# Fitting a helical minibinder to a Runella muramidase domain

How does a binder cover a surface where oily and polar groups sit side by side? This site on the N-acetylmuramidase domain-containing protein from Runella mixes valines, alanines and tyrosines with a serine, exposed backbone, an arginine and a lysine. Burying the nonpolar groups is generally favorable, but polar groups stripped of water need new partners.

Target sequence: MALTAIDWANAAARLKCTVSIIRAVAQKESSGKGFYVTGALKQRFEPHIFKRRTGQTASSYVVAYALNPVEAMNSTSWGMFQIMGFNFKAAGYSSVEAMLADYRKGEKQQLNSFVTLILDWGLDDELRNKKYAAFAARYNGPKYSINNYDVDLEKFDKQFAANPLPETADEKKK

Starting minibinder, 69 residues: MRLTPEEQYIIDILEMKIQAASEIEGARREARRTGDLPGARRRIALIRDAATIAVRGITRQLEAYRRAQ

Folding the sequences together gives this model.
Amino acid sequence: MALTAIDWANAAARLKCTVSIIRAVAQKESSGKGFYVTGALKQRFEPHIFKRRTGQTASSYVVAYALNPVEAMNSTSWGMFQIMGFNFKAAGYSSVEAMLADYRKGEKQQLNSFVTLILDWGLDDELRNKKYAAFAARYNGPKYSINNYDVDLEKFDKQFAANPLPETADEKKK
Amino acid sequence: MRLTPEEQYIIDILEMKIQAASEIEGARREARRTGDLPGARRRIALIRDAATIAVRGITRQLEAYRRAQ
Repeated sequence: MALTAIDWANAAARLKCTVSIIRAVAQKESSGKGFYVTGALKQRFEPHIFKRRTGQTASSYVVAYALNPVEAMNSTSWGMFQIMGFNFKAAGYSSVEAMLADYRKGEKQQLNSFVTLILDWGLDDELRNKKYAAFAARYNGPKYSINNYDVDLEKFDKQFAANPLPETADEKKK
Repeated sequence: MRLTPEEQYIIDILEMKIQAASEIEGARREARRTGDLPGARRRIALIRDAATIAVRGITRQLEAYRRAQ
């Protein structure tokens, strides 16, 4: 279920930032899609997190899940914004299972979860003021530069600002 | 649109199978690149066994849910 221009505008209004920078985060994290073409949630299993949390080695999500389902989910980043499962509380959920059940409904739920998490972590200022490196350090982690996170975020933000989403009927009335 | 717990368990099973197929194909692509066919066979066997265990676990949760209704 694809996001509408109104969905993006509502998220930007809640964060008091531009639509373009939220789209840039989505682009960097997932290429702007919360699901694979198969319909499955995008996921990236983190073996080192699973090992740290459980003491067990698993080289893949399927192996980790067979060992410990909840910790496999906790140790994986999910959806359009690649939020780690163990951050389910900051994302607005009572459990990682509840988070993933909601994420499977569509990208709107994933976007709403991102907004909740950004507000909970106090990262809305960085998005509002275009502090790309500061956002990357907190959201992606201290090694953000290895993947050009801040550089790519700025690039995508500028691209999306120059090529905004098509106007909707609601946007015309304003 | 709200999924029932039963529907969520069924989707979880399907997603596990899809993820396992993706991991198996990844192992095959890596073997074609490196030539390590025995390593790929071992990884694929591990993924298949783990997928069977994972699907059985979710199926037991689904069955427990159905019994509680």

All structures and outcomes here are computed predictions, with no experiment to confirm them. Each design mutates the reference, meaning the best design so far, and is compared with it.

## Binder helix 2 and the target's Y65

Q: Binder A54, in helix 2, rests against target Y65. What does A54->W do?

A: The design ranks far lower, and the prediction cannot place the binder reliably. The large indole ring probably finds no room where a methyl group fits.

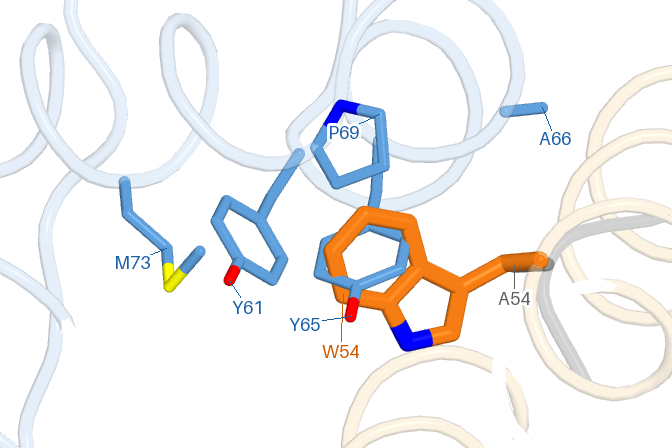
A54->W laid onto the reference pose, with the old side chain gray, the new one orange and target residues, including Y61, Y65 and A66, blue. Here and below, any dashes link polar atoms that lie close in one sampled model; the text follows the consensus of the predictions, so the two can differ.

Q: Binder I58, a turn further along, also leans on target Y65. How does I58->V fare?

A: It comes out behind, with no dependable binding geometry. Valine keeps the branching but has one carbon fewer, which may leave it short of the ring.

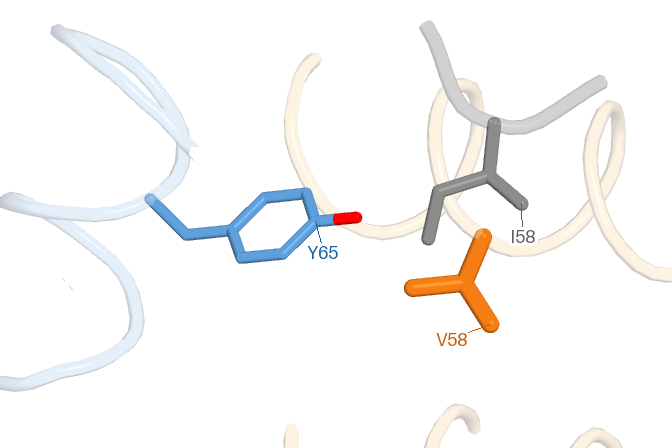
I58->V beside target Y65.

## Binder helix 1 and the target's backbone

Q: Binder E23 hydrogen-bonds to target S60 and the backbone of Y61 and V62, and lies against V62. What follows from E23->I?

A: The modelled interface deteriorates, and the binder's placement becomes uncertain. Isoleucine's side chain cannot form hydrogen bonds, the likely source of the loss.

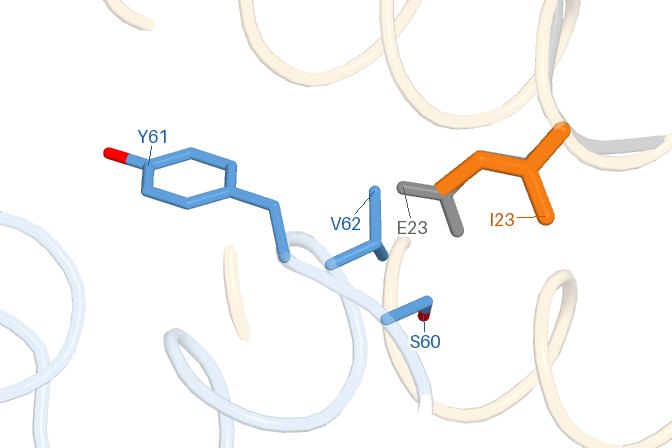
E23->I overlaid on the reference pose near target S60, Y61 and V62.

Q: What about the smaller E23->V, facing the same stretch of target from S60 to V62?

A: This too ranks lower, without a settled pose. Two sizes of nonpolar side chain both fall behind, which points toward the missing carboxylate.

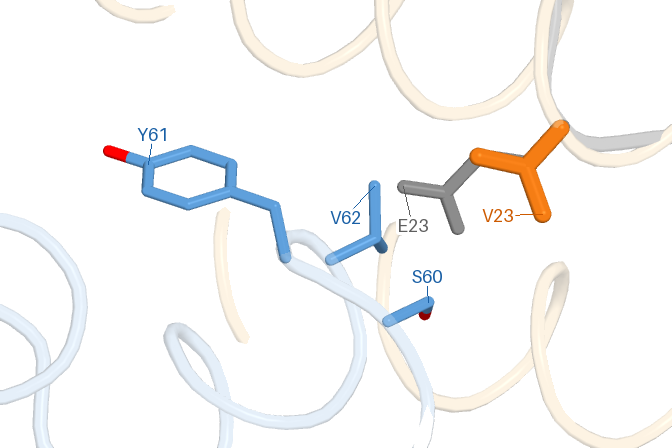
E23->V placed on the reference pose with target S60, Y61 and V62.

## The edge at target A101 and the patch at V62

Q: Early in helix 1, binder Q8 contacts target A101. Where does Q8->N rank?

A: It ranks higher and becomes the reference. N8 makes no consistent contact with the target, while binder E23 gains packing against target S60. The contacts offer no clear reason why the shorter amide helps.

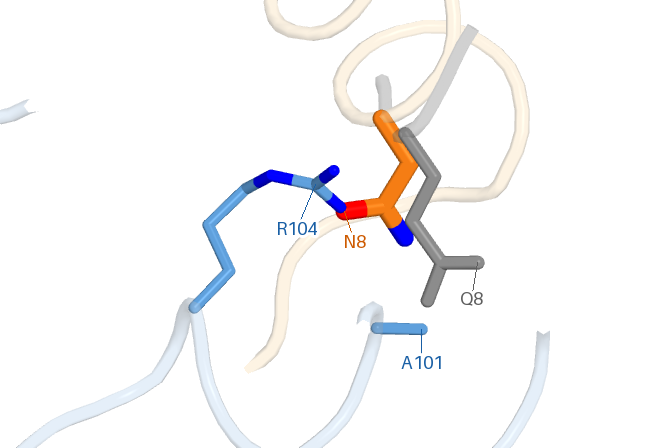
Q8->N near target A101 and R104.

Q: Binder I47, in helix 2, only grazes target S60 and V62. What happens with I47->Q?

A: The design falls far behind, and no reliable complex emerges. An amide may be costly to bury beside the target's valine, or may disturb the packing of the binder's own helices.

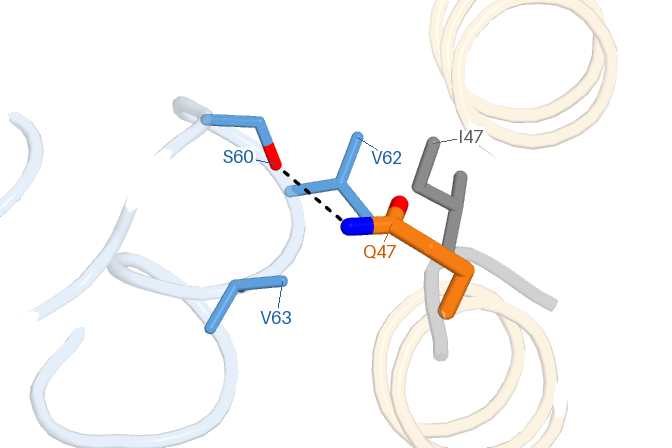
I47->Q with target S60, V62 and V63.

Q: In helix 1, binder N8 has no regular partner on the target, and binder A20 just brushes target V62. What comes of N8->R + A20->I?

A: The modelled interface deteriorates sharply, leaving the pose unresolved. Arginine might be repelled by target R104 and K105, or isoleucine might crowd V62, but this pair cannot separate the two effects.

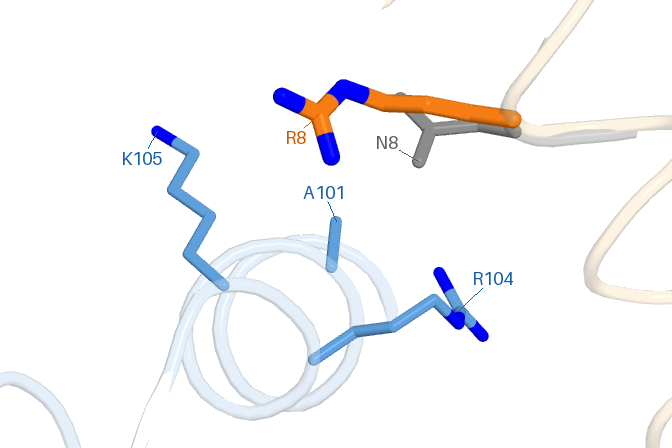
N8->R superimposed on the reference pose near target A101, R104 and K105.

Q: Binder E23 now presses on target S60 and V62 while keeping its hydrogen bonds. How does E23->F compare?

A: It ranks far lower, with no trustworthy placement. The ring presumably adds bulk while leaving the target's polar groups without a partner.

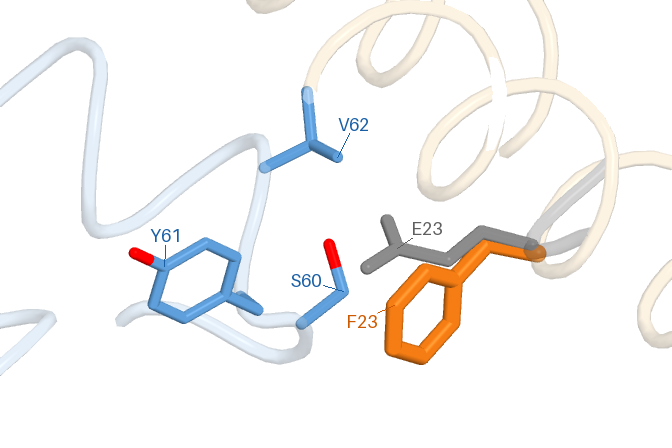
E23->F laid over the reference pose at target S60, Y61 and V62.

Q: Methionine is unbranched and flexible, like glutamate. What does E23->M do against target S60, Y61 and V62?

A: It also comes out far behind, and its pose is uncertain. With branched, aromatic and flexible replacements all losing, glutamate's hydrogen bonding appears to be what counts.

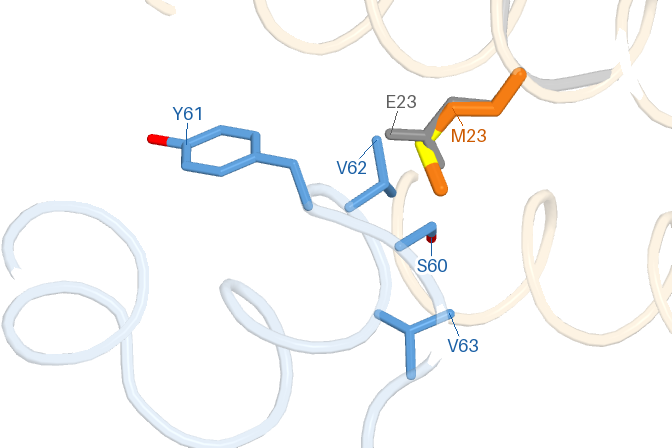
E23->M on the reference pose beside target S60, Y61, V62 and V63.

## The binder's N-terminal end

Q: Neither binder R2, in the opening loop, nor binder A40, in helix 2, keeps in contact with the target. What is the effect of R2->N + A40->G?

A: The pair comes out ahead, and both mutations join N8 in the reference. N2 lightly touches target K105, binder A20 settles against target V62, and binder Q19 loses its packing with target Q43. Removing a positive charge near K105 could ease repulsion, though neither mutation is tested alone.

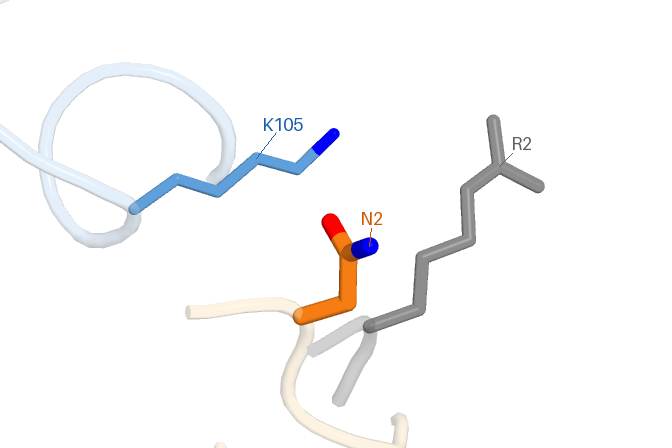
R2->N next to target K105.

Q: Binder N8 now skims target R104. Which way does N8->T move the design?

A: It ranks lower. T8 holds no lasting target contact, although binder E15 and Q19 gain packing with target R104 and Q43, respectively. Those contacts do not explain the drop.

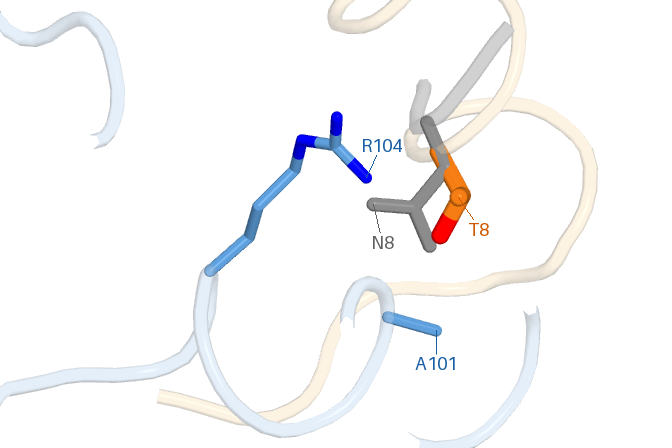
N8->T near target A101 and R104.

## The surface from target V62 to Y65

Q: Binder M16, in helix 1, lies across target V62 and Y65. What results from M16->E?

A: The design drops far behind, and the prediction finds no convincing arrangement. Putting a charge against these largely nonpolar side chains probably costs hydration and gives little back.

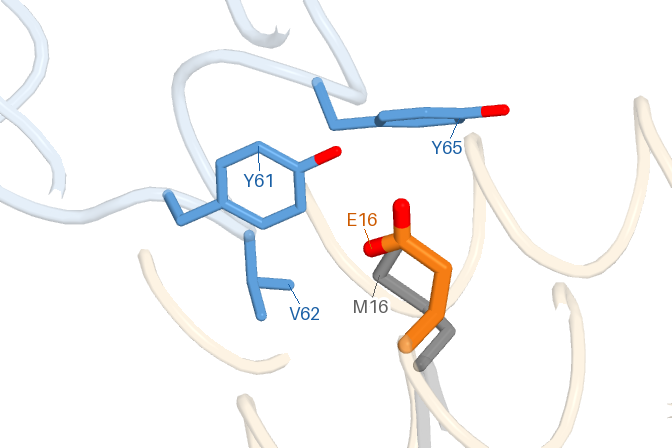
M16->E overlaid on the reference pose with target Y61, V62 and Y65.

Q: Binder I47 makes only glancing contact with target S60, V62 and V63. How does I47->W rank?

A: Far lower, with the binder's position in doubt. Tryptophan may simply be too large. Taken with the glutamine result, this suggests a preference for a moderately sized aliphatic side chain.

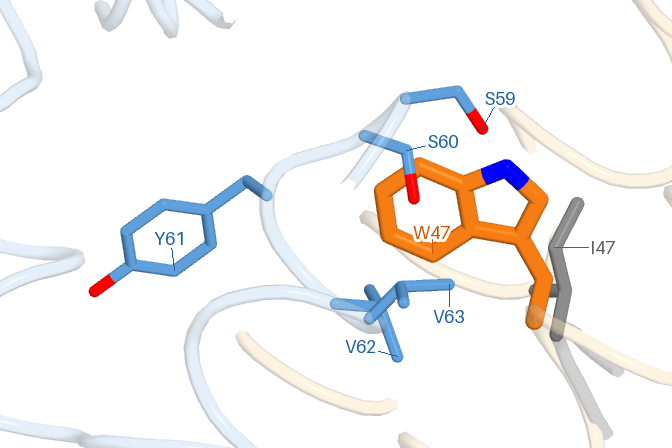
I47->W set onto the reference pose near target S60, V62 and V63.

Q: Binder I58 sits against target Y65. What does its isomer do, in I58->L?

A: The modelled interface deteriorates. L58 keeps only a faint contact with Y65. Since valine also loses here, both the reach and the branching of isoleucine seem to suit the ring.

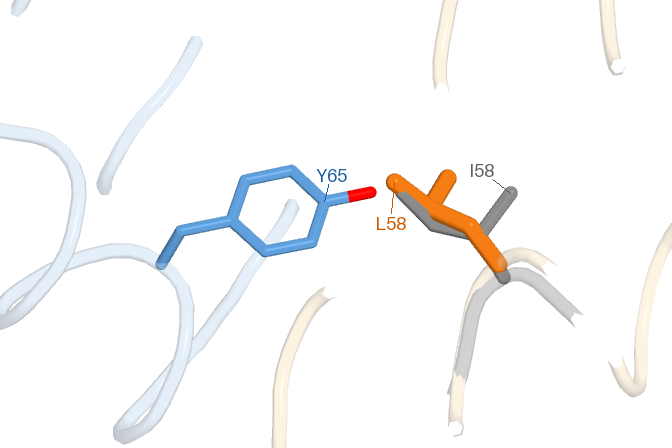
I58->L beside target Y65.

## Binder helix 1 and the target's R104

Q: Binder D12 forms a salt bridge with target R104. What does D12->M bring?

A: The modelled interface improves greatly, and this design becomes the reference. M12 lies against R104, and binder L3, N8 and E15 gain packing with target K105, A101 and R104, respectively. Arginine offers a hydrocarbon stem and a flat face as well as a charge. Covering that surface may be worth more than aspartate's ion pair, especially as binder E15 still supplies a salt bridge.

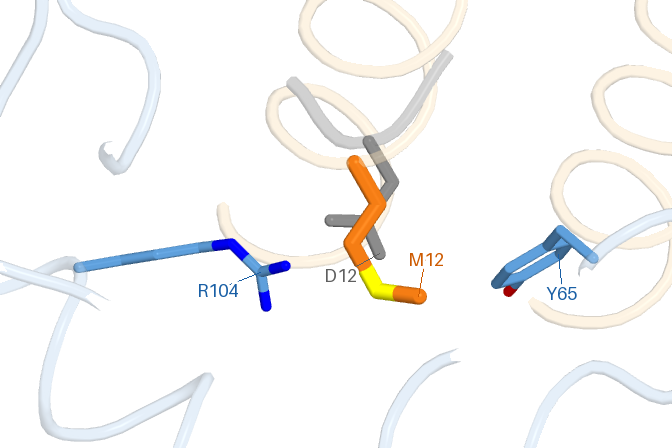
D12->M with target Y65 and R104.

## Binder helix 2 along target Y65 and A66

Q: Binder I53 contacts target A66, and binder I58 contacts target Y65. Where does I53->F + I58->Q land?

A: It comes out behind in the prediction, so the reference stands. F53 still meets A66, and Q58 both touches Y65 and hydrogen-bonds to it, but binder Q19 loses its packing against target Y61. A small shift of the helices may outweigh the new bond, though neither mutation can be blamed alone.

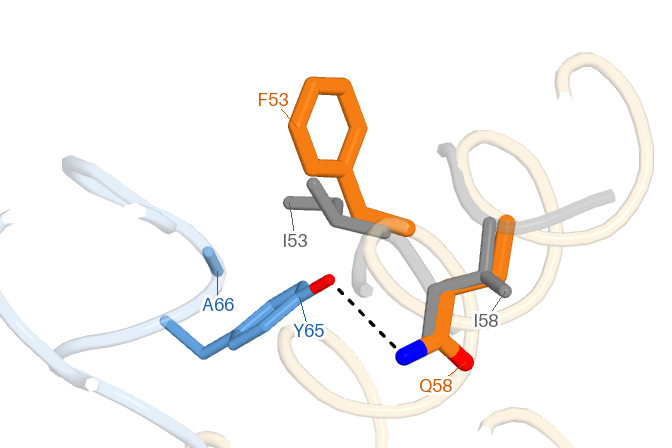
I53->F + I58->Q against target Y65 and A66.

## The whole interface

The best design carries R2->N + Q8->N + D12->M + A40->G. It ranks far higher than the start, and its interface is predicted with confidence.

Final sequence: MNLTPEENYIIMILEMKIQAASEIEGARREARRTGDLPGGRRRIALIRDAATIAVRGITRQLEAYRRAQ

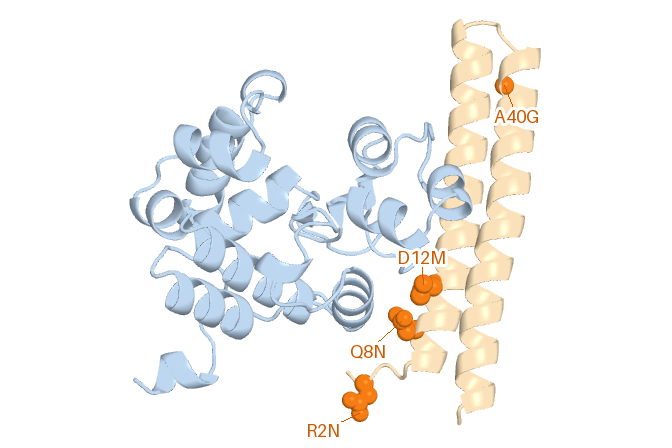
The final complex, with the target pale blue, the binder pale orange and side chains that differ from the start as orange spheres.

What does this target want from a binder? The predictions favor a close nonpolar fit over target V62, V63, Y65 and A66. Binder M16, L46, I47, I53 and I58 provide medium-sized side chains, with alanines at 20, 50 and 54 between them. Nearby, binder I18 meets target T38, and binder Q19 lies against target Q43, Y61 and V62.

Beside that patch, they favor glutamate at binder position 23, hydrogen-bonded to target S60 and the backbone of Y61 and V62. Around target R104 they favor mixed chemistry: binder I11 and M12 supply packing, N8 a hydrogen bond, and E15 a salt bridge, along with a hydrogen bond to the backbone of target L41. Methionine at 12 gives the largest predicted gain, while binder N2 and G40 are supported only as a pair.

The predictions argue against nonpolar side chains at binder position 23, a negative charge at 16, tryptophan at 47 or 54, glutamine at 47, threonine at 8, and even close relatives of isoleucine at 58.